# Refining a minibinder against a PilN domain

The target is a PilN domain-containing protein from Hyphomicrobiales, possibly just one domain of it, and the binder is a 90-residue miniprotein. All structures and all gains or losses in binding described here are computed predictions, unchecked by measurement.

Target sequence: GGQGGGLVAALERRKREVPATVLVLEALSQVLPDDTYVTELQMEGDRVEVAGVSREAAALVRLLEQSRQFAEATFVAPTTRAAGEAGERFHISARILLPMEVAR

Starting design: QEEYYNLAGSFLVEYAKSKALSEESKEKVFEFIKEYSPEAGELFKYFVENISPEFYKRLAKLFHPGAKIIISPEDEKYREEFIEFLKKNQ

Predicted starting complex, target first:
């Protein structure tokens, strides 16, 4: 018989091939510490670039690499500190691991 | 294909920031998104129905008010319309 169709079925199959953006958002929300916020996110294929501000930007690459969801995390530009900001601006690129696992 | 993933994710971020979590607001939001993109609307609906309230709180906290997911210029105007729609329905 026919395959159950439509976007939802295609999305569930694609969770194993290319992670849906929402799963990456969930993973980032679990991995990144509370003193960190995002200003820009770009996702293409199995890669994500995140820009934002953190009180401890230097620790972010390690946190991402220690996670179950990301690997090959690296700063794509030097971190900077703008006058009057309470943290450091960062730009990090990371590979999204498949299948995407949810941390507890 | 990847565009509707990013569009749905972008709408999800804006929805989480808006605190439009009532059942009535959810239905209006689904209708708004489906009118523009049935694929993004179905994806958005799937996520809203399957994601915990705690995730929404973390997502809203994680993304600065001006933060955005990079999407096409064409879709950007719909994100702007969606933001205005959410303000009217909070």

The starting design lies across a target helix and the neighboring strands. Binder residues L12, V13, F47, F55 and L59 cover the helix at target V22 and L25, while binder R58 hydrogen-bonds to target S29. Binder L62, at the end of helix 4, nestles among target L28, S29, L32 and V38. The following loop runs along the target strand, with binder L62, H64, K68 and I70 making backbone hydrogen bonds to target V38, T39 and L41.

Each variant is made from the running best, initially this design, and compared with it. All replacements are in the binder.

## 1. E2K/R58A/K61S/K68M

This variant scores far below the starting design, and no reliable binding pose emerges. Binder E2 and K61 only graze the target, whereas R58 bonds to target S29 and K68 pairs its backbone with target T39 and L41. The latter two replacements are the likelier causes, but their effects cannot be separated here.

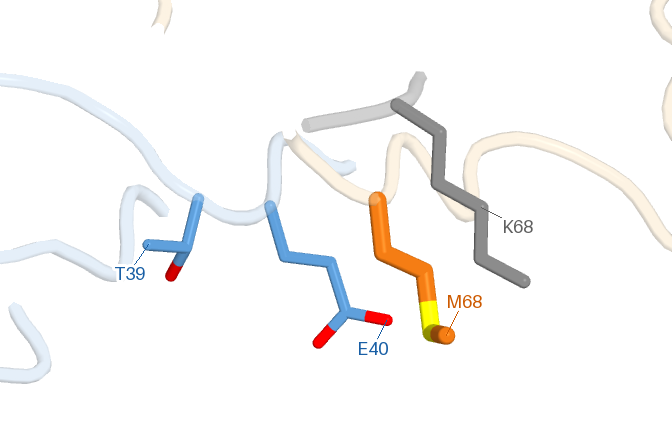
K68M near target T39 and E40, with the variant laid onto the earlier pose, the old side chain in gray, the new one in orange and target residues in blue. In every panel, a dashed line is a polar contact in that particular model; the text follows the consensus of the predictions, so the two can differ.

## 2. Y4R/G9A/L12I/A67V

These replacements score above the starting design and become the running best. In helix 1, A9 adds a methyl group against target T21 and V22, where glycine hardly reached, and I12 keeps the contact with target V22. In the loop, the larger V67 touches target V38 as well as T39.

R4 gives up tyrosine's contact with target L7. Elsewhere, binder N6 gains target M43, while binder Y5, V13 and L62 each lose an interaction. Filling small gaps with nonpolar groups plausibly outweighs the losses, though no single replacement can take the credit.

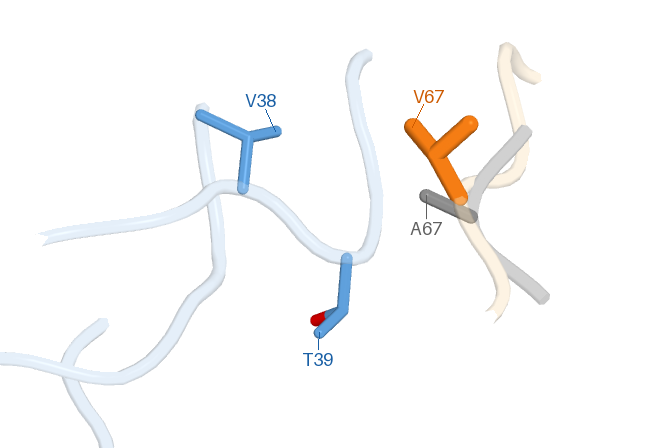
A67V beside target V38 and T39.

## 3. R58T

Alone, R58T scores far below the running best. Arginine in helix 4 lies against target S29 and hydrogen-bonds to it; with threonine, the binder has no dependable placement. The short side chain probably cannot span that distance, and its branching near the backbone is less suited to a helix.

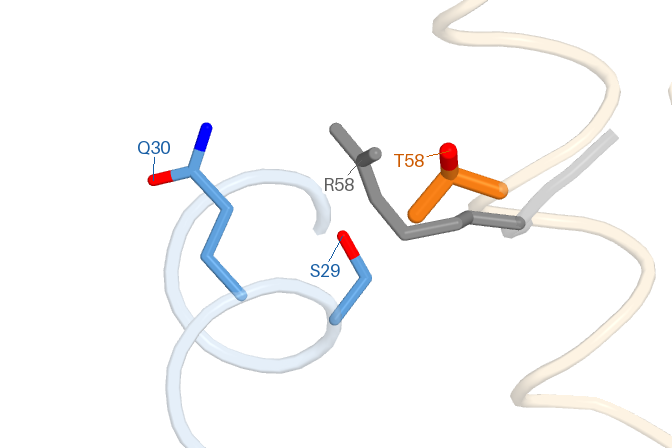
R58T near target S29 and Q30.

## 4. I69Y

I69Y scores above the running best and takes its place. In the running best, this loop isoleucine only brushes target L25 and L41, but tyrosine rests against L41, suggesting that a broad ring reaches this nonpolar strand surface better.

The pose also shifts. Binder I12 meets target L25, binder E2 meets target E44, and binder N6 trades its hydrogen bond to target T21 for one to the backbone of target M43. Binder Y5 and N6 each lose some packing. The predicted gain may owe as much to this reseating as to the ring.

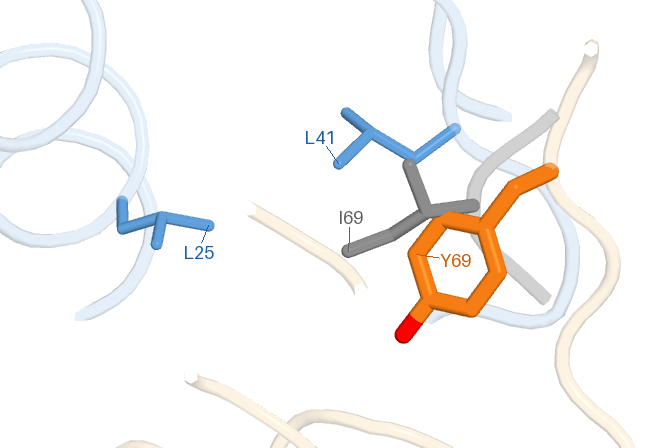
I69Y with target L25 and L41.

## 5. K68E

With K68E, the design scores far below the running best. Both residues make the same backbone hydrogen bonds to target T39 and L41, so the contacts do not explain the drop. One possibility is that a negative charge is unwelcome near target E40.

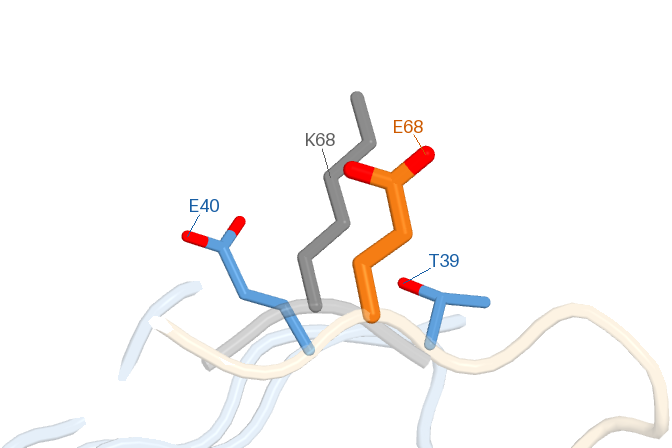
K68E beside target T39 and E40.

## 6. F55M/R58K/K61R/L62A

This set of helix 4 replacements scores below the running best. A62 preserves the backbone bond to target V38 but loses leucine's packing on target L28, S29, L32 and V38. K58 loses the hydrogen bond to target S29, M55 exchanges target L25 for Q30 while keeping E26, and R61 stays peripheral. Thinner coverage of the target's nonpolar surface is a likely cost.

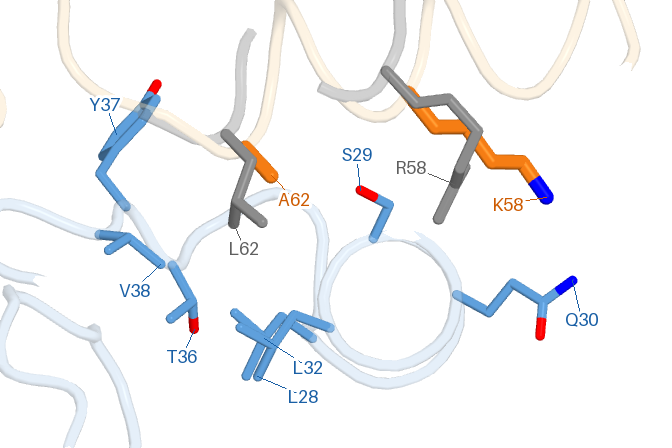
L62A and R58K with target L28, S29, Q30, L32, T36, Y37 and V38.

## 7. R58I

R58I scores far below the running best. Arginine's hydrogen bond to the backbone of target S29 gives way to a model with no settled pose. Isoleucine is branched like threonine and has no side-chain donor, so nonpolar bulk appears to be a poor substitute for a long arm with a polar tip.

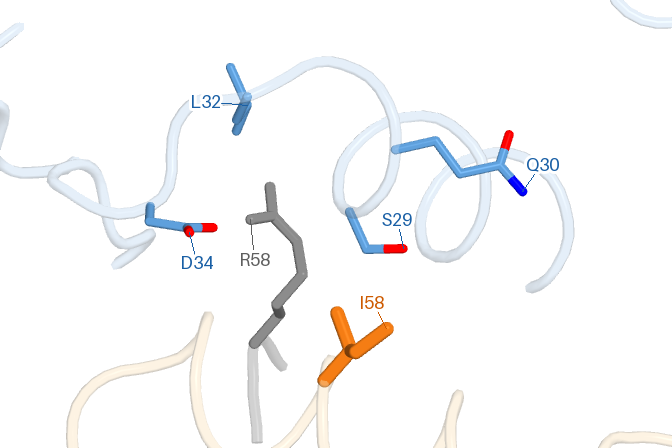
R58I near target S29, Q30, L32 and D34.

## 8. A9L/I12V/F55L/L62V

The combination scores far below the running best, and its placement on the target is uncertain. Binder A9, I12 and F55 all contact target L25 in the running best, while L62 sits between the target helix and strand. Enlarging the first and shrinking the others may spoil the fit: keeping every residue nonpolar does not preserve the surface's shape.

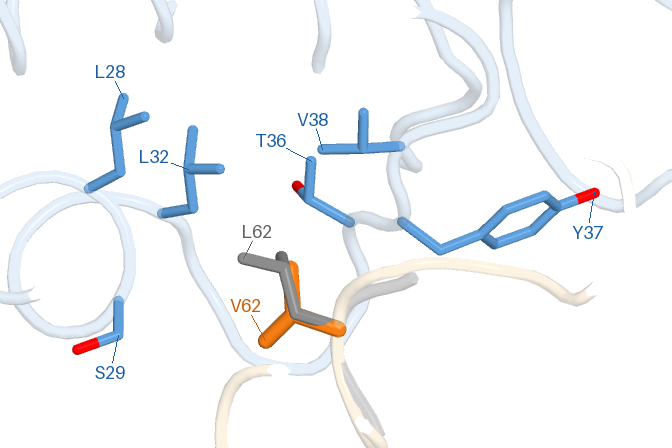
L62V with target L28, S29, L32, T36, Y37 and V38.

## 9. R58K/L62I

Together, R58K and L62I score below the running best. K58 hydrogen-bonds to the backbones of target S29 and L32, and both it and binder K61 form salt bridges with target D34. I62 keeps its backbone bond to target V38 but packs only against L32, losing L28, S29 and V38.

Salt bridges at an interface's edge compete with water and may not repay lost nonpolar packing. That reading is plausible, although neither replacement is tested alone.

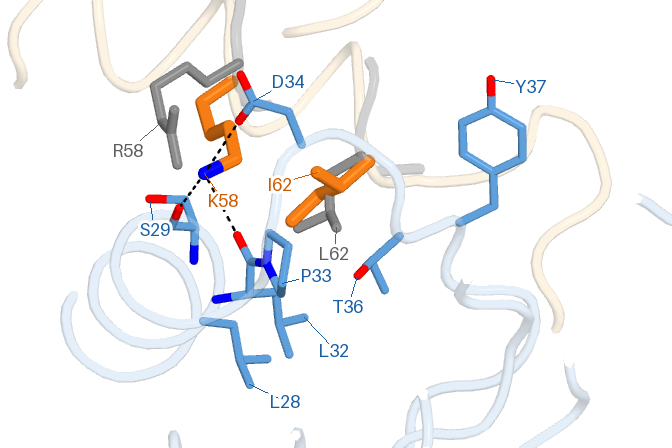
L62I and R58K with target L28, S29, L32, P33, D34, T36 and Y37.

## 10. K68F

Phenylalanine at 68 scores far below the running best and leaves no trustworthy pose. Lysine's contacts with target T39 and L41 run through its backbone, so they offer no direct explanation. Since glutamate also fares badly, the position may favor lysine's positive charge near target E40.

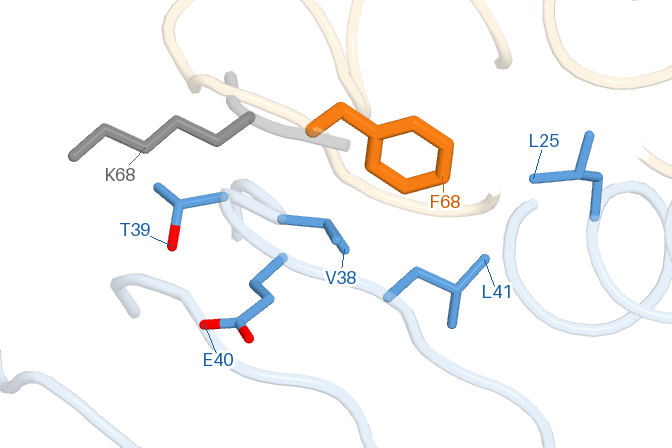
K68F near target L25, V38, T39, E40 and L41.

## 11. L43I

L43I scores above the running best and is carried forward. Leucine in binder helix 3 only skims target V18, T21 and V22, whereas isoleucine sits against V18 and T21. The two residues are isomers, so the predicted gain probably comes from shape, with the relocated branch fitting the start of the target helix more closely.

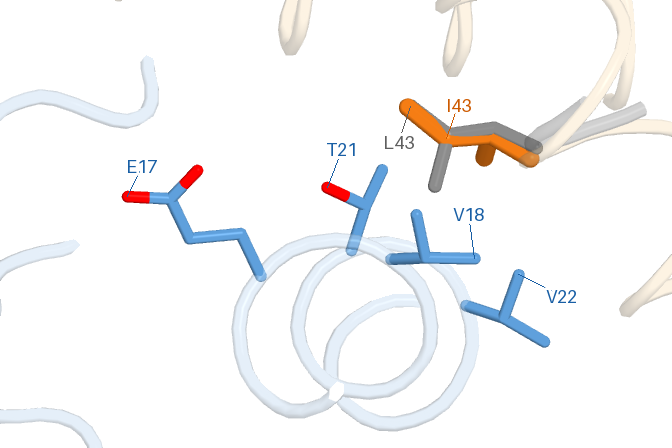
L43I with target E17, V18, T21 and V22.

## 12. A9Q/I12M/F47Y/K68Y

This variant scores far below the running best, with no convincing pose. In the running best, binder A9 and I12 lie on target L25, and F47 on target V22. Glutamine and tyrosine bring polar groups to that nonpolar patch, and methionine changes its packing. Lysine 68 is also lost again, which could be enough by itself.

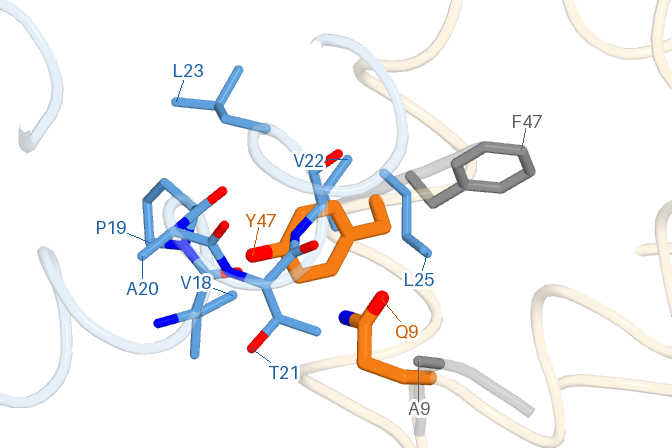
A9Q and F47Y with target V18, P19, A20, T21, V22, L23 and L25, the variant laid onto the earlier pose.

## 13. R58Y

Tyrosine at 58 scores below the running best. It makes only glancing contact with target S29 and loses arginine's backbone hydrogen bond. The drop is smaller than with threonine or isoleucine, perhaps because tyrosine is longer and suits the helix better, but its rigid ring seems unable to place a donor as arginine does.

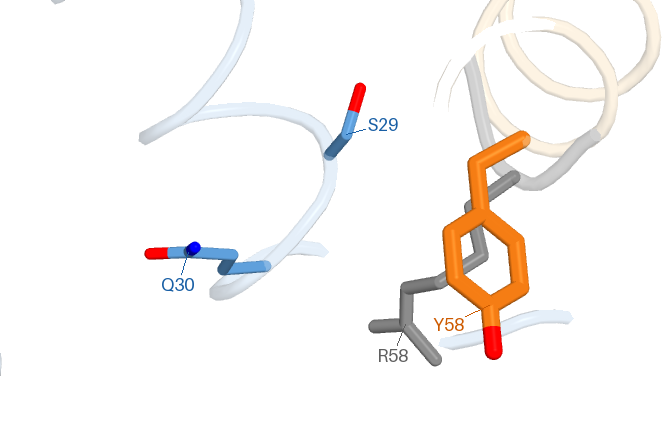
R58Y near target S29 and Q30.

## 14. V29A

V29A scores about level with the running best and is not kept. Neither side chain at this helix 2 position has a lasting contact with the target. Binder F47 loses its packing on target V22, apparently at little cost.

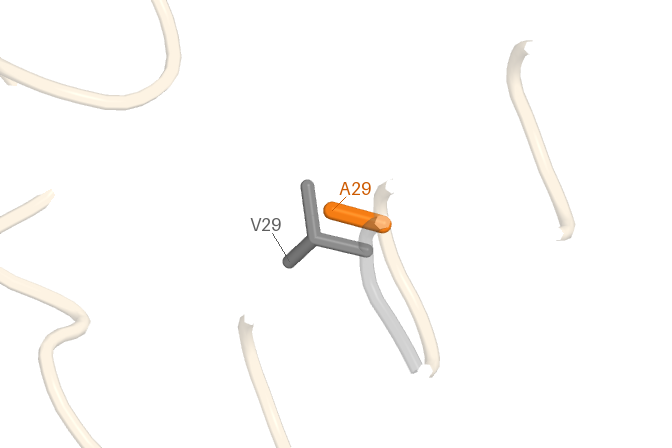
V29A, with no target residue close enough to be drawn.

## 15. I51Y/L59Y/L62I/H64A

These replacements score far below the running best. Y51 adds a hydrogen bond to target E26, and Y59 still touches target L25. However, I62 again packs only on target L32, and A64 loses histidine's packing on target Y37 and T39 along with its backbone bond to V38.

Binder A9 and I12 also leave target L25, and binder N6 loses its bond to target M43. New contacts from binder K61 to target D34 and binder F63 to target L28 do not appear to offset such widespread loosening.

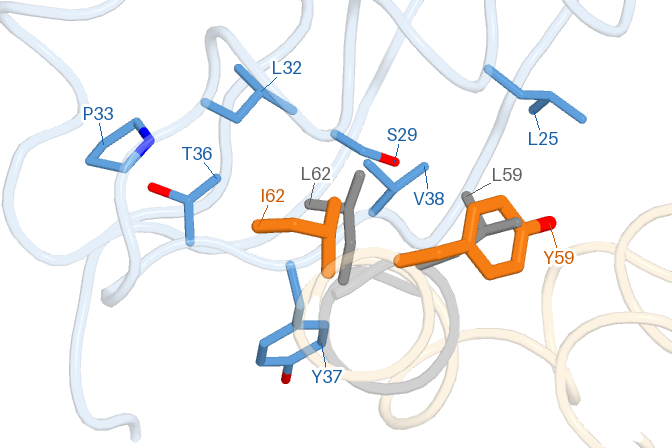
L62I and L59Y with target L25, S29, L32, P33, T36, Y37 and V38.

## 16. Y5P/E14A

Y5P/E14A scores above the running best and replaces it. P5 keeps tyrosine's contact with target M43 but drops the one with target E17, and binder N6 gains packing on target Q42. Position 14 has no steady target contact before or after.

Proline is often comfortable at the start of a helix, and alanine favors helices, so either could steady helix 1. Their contributions remain unresolved.

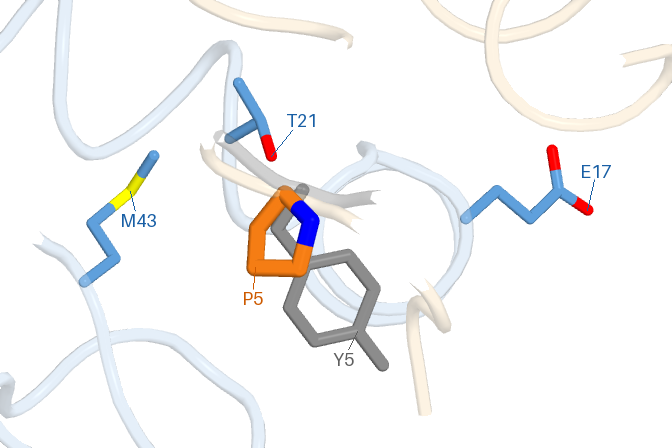
Y5P with target E17, T21 and M43.

## 17. N6D

N6D scores far below the running best. Asparagine packs on target Q42 and hydrogen-bonds to the backbone of target M43, while aspartate merely grazes target T21. The likely reason is that aspartate, though similar in size, cannot donate a side-chain hydrogen bond to a backbone carbonyl. Binder P5, I43 and Y46 lose contacts too, and a backbone bond gained between binder I70 and target L41 does not compensate.

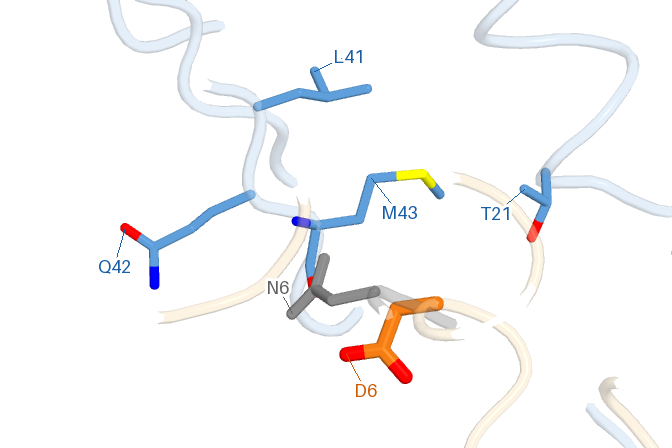
N6D with target T21, L41, Q42 and M43.

## 18. I70G

I70G scores roughly even with the running best, which stays unchanged. Glycine gives up most of isoleucine's contact with target Q42, while the backbone of binder P5 gains a hydrogen bond to target T21. Either the loop's packing here matters little or the new bond balances its loss.

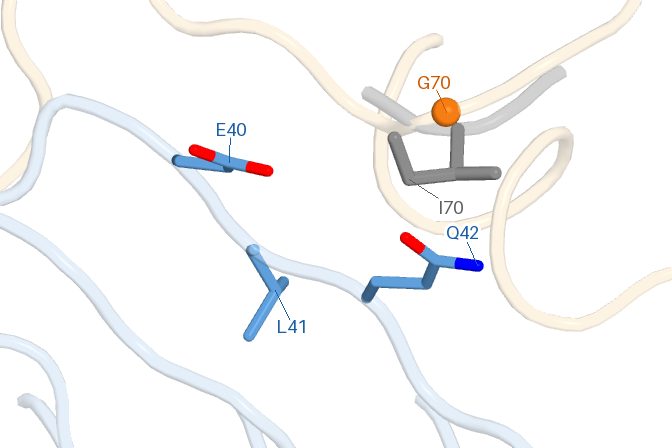
I70G beside target E40, L41 and Q42.

## The final design

The best design overall is variant 16, carrying Y4R/Y5P/G9A/L12I/E14A/L43I/A67V/I69Y. It scores far above the starting design, and its interface is predicted with confidence.

Final design: QEERPNLAASFIVAYAKSKALSEESKEKVFEFIKEYSPEAGEIFKYFVENISPEFYKRLAKLFHPGVKYIISPEDEKYREEFIEFLKKNQ

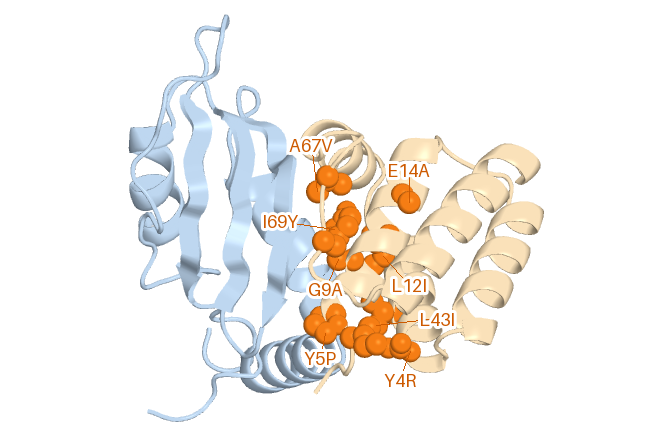
The whole final complex, with the target in pale blue, the binder in pale orange and side chains that differ from the start as orange spheres.

## What this target wants

The predictions favor closely fitted nonpolar side chains along the target helix: binder A9, I12 and L59 on target L25, binder I43 near target T21, and binder Y46 and I51 on target V22. Leucine at binder 62 bridges target L28, L32 and V38. Every variant that replaces it scores lower, although each has other changes too.

Along the target strand, they favor preserving the backbone hydrogen bonds from binder L62, H64 and K68, flanked by F63, V67 and Y69. Single replacements support the aromatic ring at 69, isoleucine at 43 and three polar residues: arginine at 58 reaching the backbone of target S29, asparagine at 6 reaching the backbone of target M43, and lysine at 68, whose side-chain role remains unclear.

The predictions argue against short, branched or aromatic residues at binder 58, acidic or aromatic ones at 68, aspartate at 6, and trading nonpolar packing for peripheral salt bridges. Binder positions 29 and 70 appear to tolerate smaller side chains.